Designing a minibinder against the FluMu Ner protein

A tryptophan, set between two prolines in a loop, was the landmark of the binding site on Ner, a DNA-binding protein of the Mu-like prophage FluMu. Around it lay nonpolar side chains, several lysines and arginines, and a stretch rich in serine and threonine.

The target sequence was: MTKQRTAKKTALKDWHRADIKAALEKAGWSLRRLAKHHGYSSPTTLTIPLMRPWPKGERIIASAIGRSPAEIWPSRYIEKYSDPIRIASEKALEQEAVCA

The starting minibinder, 83 residues long, was: QLSEEELDEYREIFIDVFDEQGVSEEDAIEFFELLAKEGLFLPEEASDEDIAAFHEREARWFRRKGMTEYADEAEKEIRILEQ

A model of the two together, with the target as the first chain:
């Protein structure tokens, strides 16, 4: 009953940045080379998903590692699925469709 | 709104990642603090517009530090996102 309360701060098994970098290196990438491969001119672009949610950049890194973004950052994707604003927006669109 | 613990973790990410690119720890911390102060380091999902704003701030900061090549690259990123 009590064990689930203490895991919240570690973001539910989100990978540590060191593990992400190591996985990229094992796959033959650096953040700089991966950014250039995907058409970004700035070598710092792929630092952004390490610091804040950015699904496009997360997909690029995860694909290079051979994982899904949800495997690397589960906290970002669990909260996204539970976002009440997104759910409310979908309900509002449903209500407009019923209104003739 | 980021907690103090989250801010510390992100500061370490800036230092570690920018070290790979030859940016000093002092400069990495300064840039992180600029983003936090301006509210560009938000917990919300980043849009393409947010990414462009990041690179616009990055370019201005690199020019101020005399890192012209990095500034030019950040400005190119803004134009790529406008496509």
């Amino acid at each position: 009953m009590t064990k689930q309360r203490t895991a919240k701060k570690t973001a539910l098994k989100d990978w540590h940045r060191a593990d992400i970098k190591a996985a990229l290196e094992k796959a033959g990438w650096s953040l700089r080379r991966l950014a250039k491969h995907h058409g970004y001119s700035s070598p710092t672009t792929l630092t952004i998903p390490l610091m804040r949610p950015w699904p496009k950049g997360e997909r690029i890194i995860a694909s290079a590692i051979g994982r899904s973004p949800a495997e690397i950052w589960p906290s970002r994707y669990i909260e996204k699925y539970s976002d009440p604003i997104r759910i409310a927006s979908e309900k509002a669109l449903e209500q407009e469709a019923v209104c003739a | 709104q980021l907690s103090e613990e989250e801010l510390d973790e992100y500061r370490e990410i800036f230092i570690d990642v920018f070290d790979e690119q030859g940016v000093s720890e002092e400069d990495a911390i300064e840039f992180f603090e600029l983003l936090a102060k301006e509210g560009l380091f938000l917990p919300e999902e980043a849009s393409d517009e947010d990414i462009a704003a990041f690179h616009e701030r990055e370019a201005r900061w690199f020019r101020r530090k005399g890192m012209t090549e990095y500034a030019d690259e950040a400005e190119k990123e803004i134009r790529i996102l406008e496509q």

Every structure and every change in binding described here was computed, and none was measured. Each round made one edit to the reference, meaning the best design so far.

1. Relative to the reference, I13P sharply lowered the predicted affinity. In the binder's first helix, I13 had rested against the target's R17 and L50, whereas the proline variant could not be placed reliably. Proline lacks the backbone amide hydrogen that a helix needs, so it probably disturbed the helix as well as the packing. The edit was dropped.

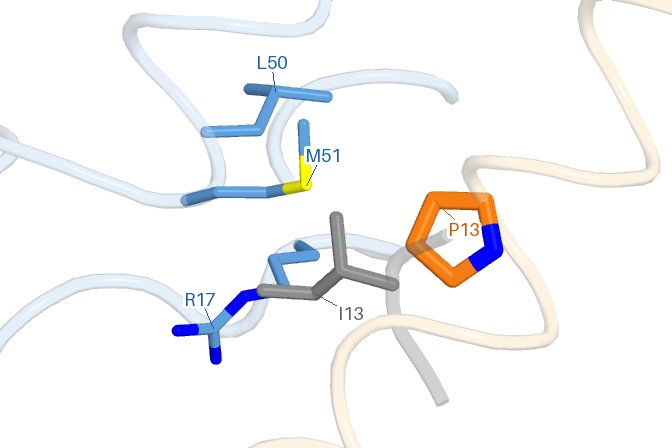
I13P is shown with the target's R17, L50 and M51, with the old side chain gray, the new one orange and target residues blue. The close-ups each come from a single predicted structure, whose polar contacts are dashed; the description keeps to bonds found in a majority of the models.

2. The E45A variant's modelled hold on the target was about as firm as the reference's. The binder's loop residue E45 had lain against the target's P55 and formed a salt bridge with K80, while alanine only grazed R52, P53 and P55. That salt bridge was apparently dispensable, but with nothing gained, E45 stayed.

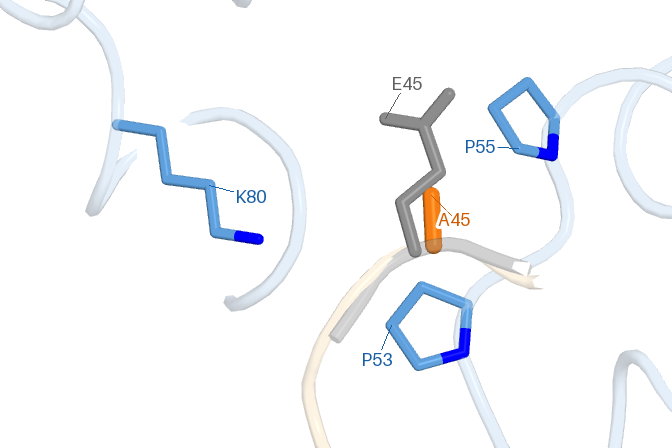
E45A is shown with the target's P53, P55 and K80.

3. I51V improved predicted binding. At this position in the binder's third helix, valine met the target's I48 and W54 just as isoleucine had. Elsewhere, binder D48 gained a hydrogen bond to target W54 and a salt bridge with K56, and binder E77 gained a hydrogen bond to target T45, although binder F54 lost touch with target M51. The smaller side chain may have let the helix settle closer. This variant became the reference.

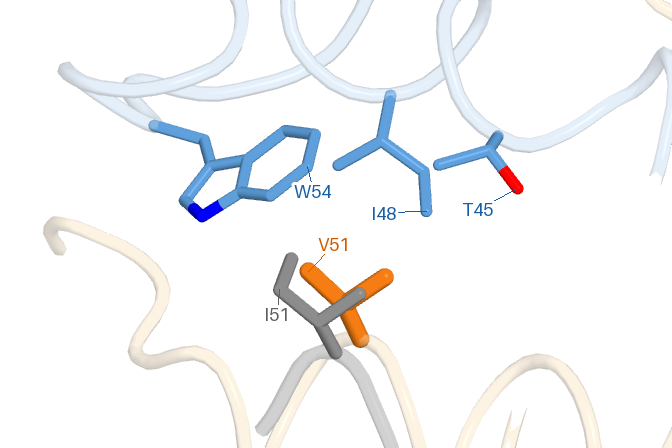
I51V is shown with the target's T45, I48 and W54.

4. With E77A, the computed grip neither tightened nor loosened appreciably. From the binder's fourth helix, E77 had touched the target's Y40 and made hydrogen bonds with S41, S42 and T45, all of which alanine merely brushed. Such polar contacts may only just repay the cost of displacing water. The reference kept E77.

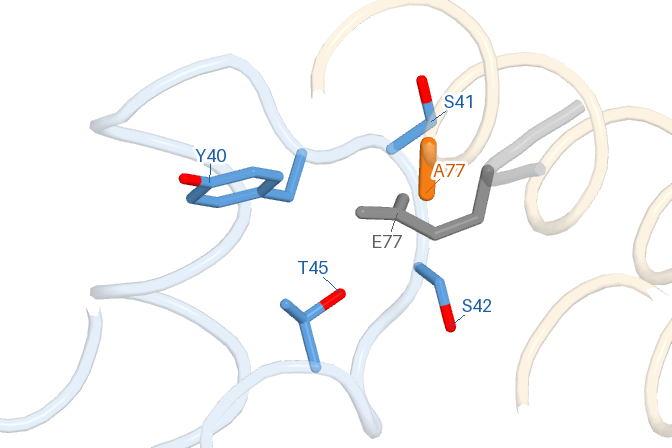
E77A is shown with the target's Y40, S41, S42 and T45.

5. Benchmarked against the reference, Q21N ranked about equally for predicted binding. Both amide side chains reached the target's P43 from the first helix, so the extra length of glutamine seemed unimportant. The edit was not adopted.

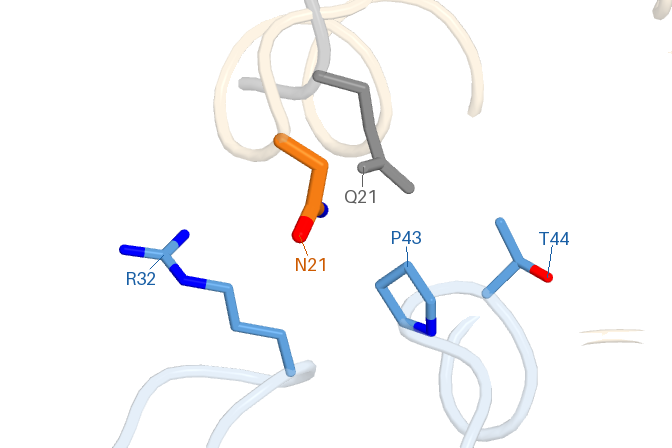
Q21N is shown with the target's R32, P43 and T44.

6. The binding prediction for E58H was a large loss. E58, in the third helix, had leaned on the target's T44 and hydrogen-bonded to it, but the variant had no dependable bound arrangement. A stiff imidazole ring was presumably a poor substitute for a flexible carboxylate beside this threonine. E58 was retained.

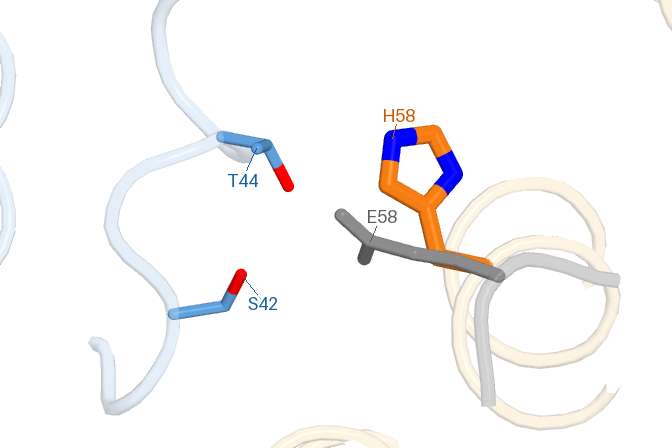
E58H, laid onto the earlier design's pose, is shown with the target's S42 and T44.

7. H55F lowered the expected affinity relative to the reference. H55, also in the third helix, had touched the target's T45 and formed a hydrogen bond with it. Phenylalanine lay across S42, T44 and T45 but could not make that bond, and binder E9 also lost its salt bridge with target R17. A nonpolar ring seemed ill suited to this hydroxyl-rich patch, and the edit was discarded.

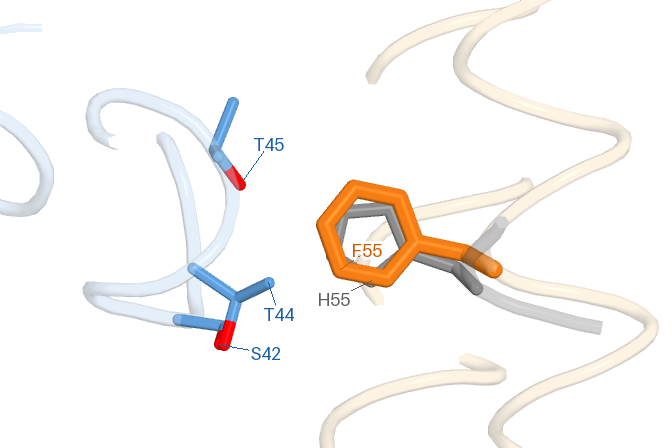
H55F is shown with the target's S42, T44 and T45.

8. Judged against the reference, the H55Y variant's predicted hold was far looser. Where histidine had bonded to the target's T45, tyrosine left the binder's placement uncertain. Since tyrosine can form hydrogen bonds, the two edits at this position suggested that histidine's size and geometry mattered too. H55 remained.

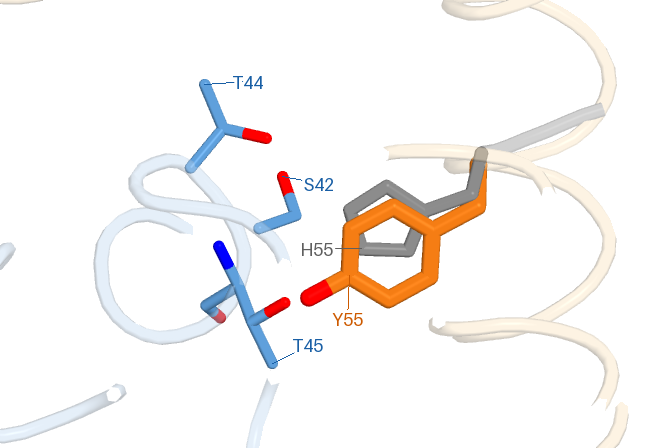
H55Y, laid onto the earlier design's pose, is shown with the target's S42, T44 and T45.

9. F14L greatly improved modelled binding. In the first helix, F14 had pressed against the target's M51, whereas leucine only skimmed T44. New contacts appeared elsewhere, as the binder's E9, D16 and D50 settled against the target's H16, K21 and R52 respectively, though binder V17 left target T47. The benefit was probably indirect, with removal of the bulky ring letting other residues fit better. F14L joined I51V in the reference.

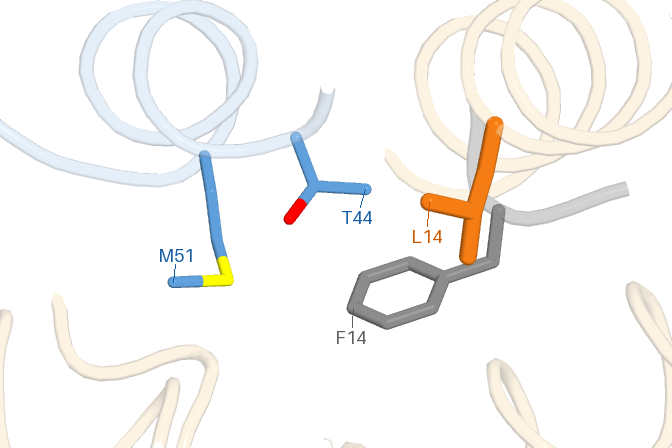
F14L is shown with the target's T44 and M51.

10. The predicted grip of the E45F variant loosened. Glutamate had rested on the target's P55, while phenylalanine lay on P53. The neighboring binder residues E44 and A46 lost their contacts with target R52, although binder P43 gained a backbone hydrogen bond to it. As alanine had been tolerated, rearrangement of the loop by the ring was a likelier cause than the missing charge. The edit was dropped.

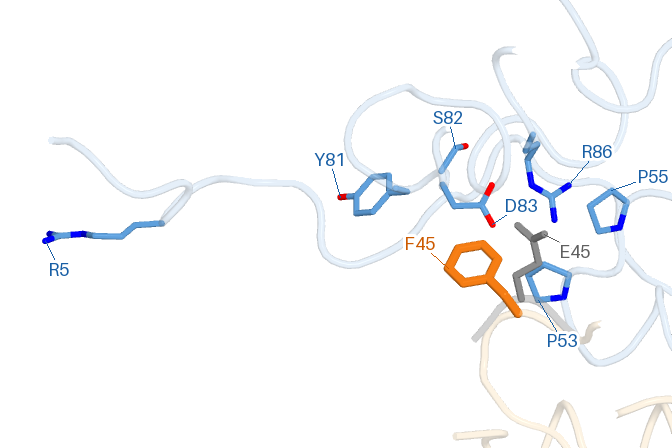
E45F is shown with target residues including P53, P55 and Y81.

11. Compared with the reference, Q21D ranked far lower for computed binding. Glutamine's contact with the target's P43 gave way to a salt bridge with R32. Meanwhile, binder Y10 lost its packing against target L50, as did binder I13 and D16 against target K21. The similarly sized asparagine had been harmless, so the new charge may have drawn the first helix out of position. Q21 stayed.

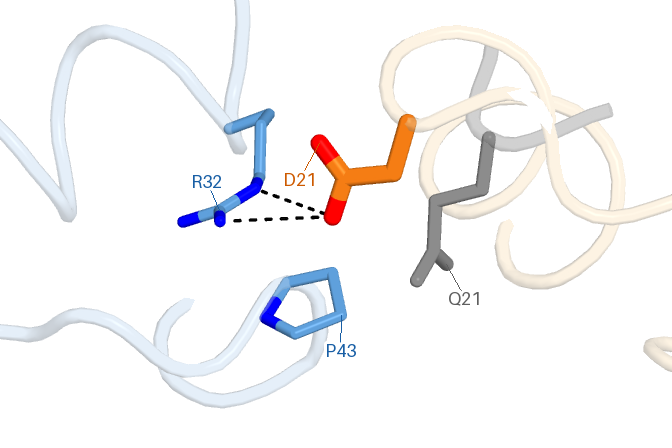
Q21D is shown with the target's R32 and P43.

12. The computed verdict on E9R was a large loss of binding. From the first helix, E9 had made hydrogen bonds to the target's H16 and the backbone of R17, along with a salt bridge to R17. Arginine made only glancing contact with R17, L50 and M51, and binder Y10 lost its hydrogen bond to target T47. Placing a positive charge beside a target arginine probably displaced the helix. The reference was unchanged.

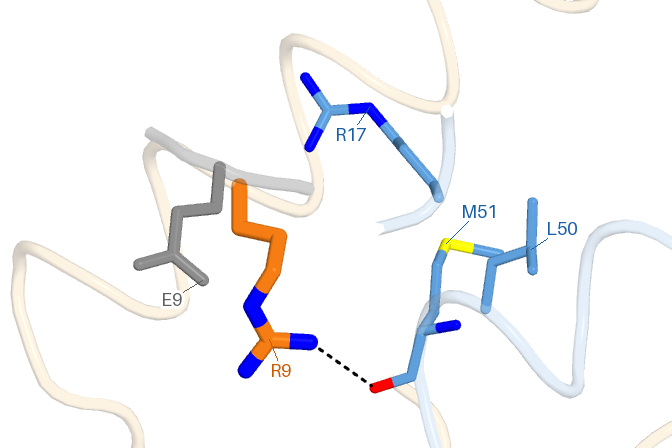
E9R is shown with the target's R17, L50 and M51, with the old binder laid onto the new pose.

13. D48N reduced the predicted affinity. In the third helix, D48 had held a hydrogen bond to the target's W54 and a salt bridge with K56, while asparagine found no lasting partner. Because the two side chains are nearly the same shape, the charge was probably what mattered. Binder E77 also parted from target T45, though round 4 suggested that this cost little. D48 was kept.

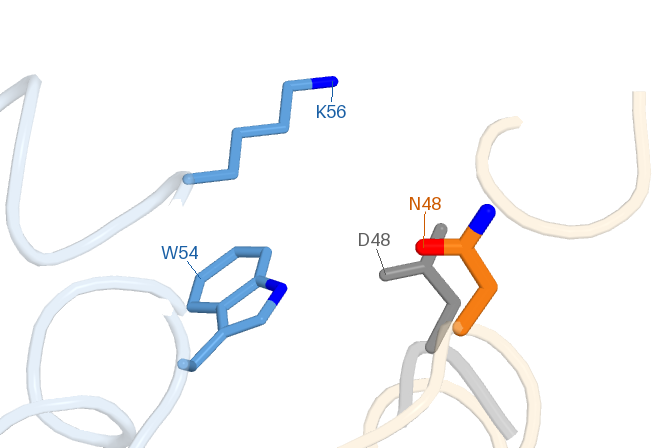
D48N is shown with the target's W54 and K56.

14. The F18Y variant's modelled hold was looser than the reference's. Both rings met the target's T44 from the first helix, so the local contact did not explain the result. Farther away, the binder's E9, Y10 and D50 lost packing against the target's R17, L50 and R52 respectively, hinting that the added hydroxyl shifted the overall fit. The edit was set aside.

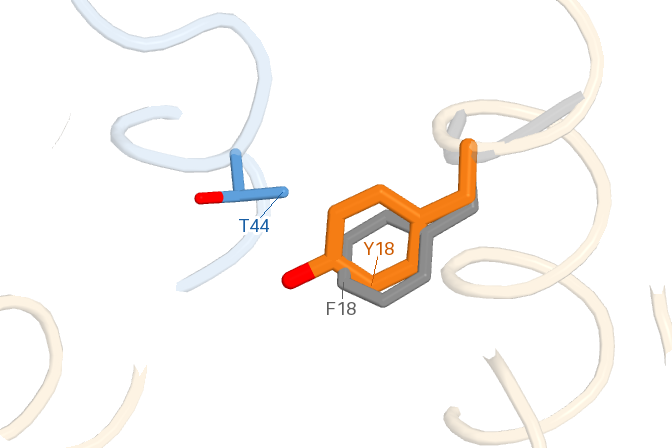
F18Y is shown with the target's T44.

15. M67Y strengthened predicted binding. Neither side chain at this binder loop position made persistent contact with the target, so the contacts offered no explanation, although an effect on the binder's own fold was possible. The edit was carried into the reference.

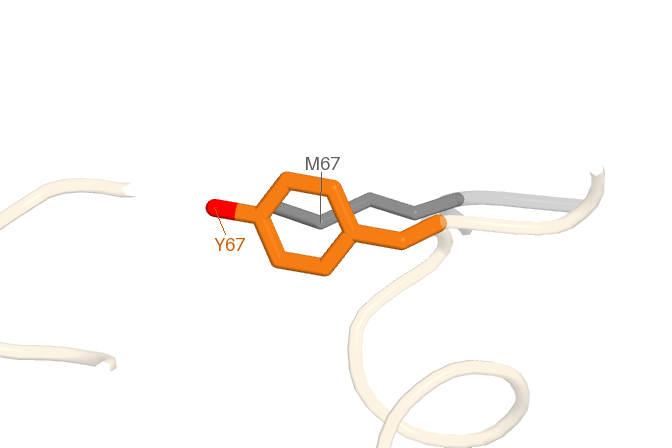
M67Y is shown with no target residue near enough to be drawn.

16. With A46M, the computed grip loosened. In the binder's loop, A46 had nestled against the target's R52 and W54 and shared a backbone hydrogen bond with P53. Methionine kept these contacts and also reached I48, but the binder's E9 and Y10 lost packing against the target's R17 and L50 respectively. The longer side chain may have tilted the binder, and the edit was not kept.

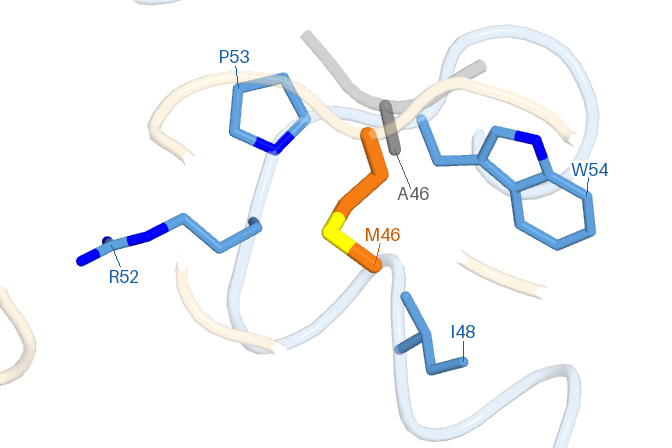
A46M is shown with the target's I48, R52, P53 and W54.

The best design overall was F14L+I51V+M67Y, which had a confidently modelled interface and was predicted to bind far better than the start.

Its sequence was: QLSEEELDEYREILIDVFDEQGVSEEDAIEFFELLAKEGLFLPEEASDEDVAAFHEREARWFRRKGYTEYADEAEKEIRILEQ

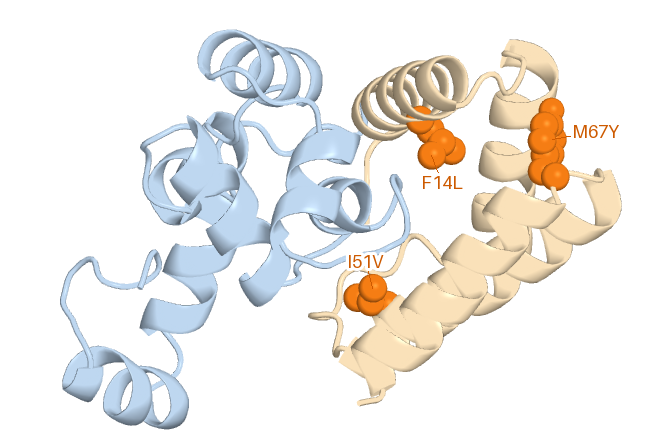
The whole final complex is shown with the target pale blue, the binder pale orange and the side chains that differ from the start as orange spheres.

Taken together, the predictions favored acidic binder residues at particular basic spots on Ner, with E9 facing the target's H16 and R17, and D48 facing its W54 and K56. Opposite the target's T44 and T45, they favored the hydrogen-bonding side chains of E58 and H55. For nonpolar packing, they favored I13 in an intact helix against the target's L50, and the small A46 and V51 beside its W54. Leucine was preferred to phenylalanine at binder position 14, and tyrosine to methionine at position 67, away from the interface.

The binder's E45 and E77 side chains appeared dispensable, and either neutral amide served at position 21. The predictions argued against proline at binder position 13, positive charge at 9, negative charge at 21, loss of charge at 48, histidine at 58, and added bulk at 18, 45, 46 or 55.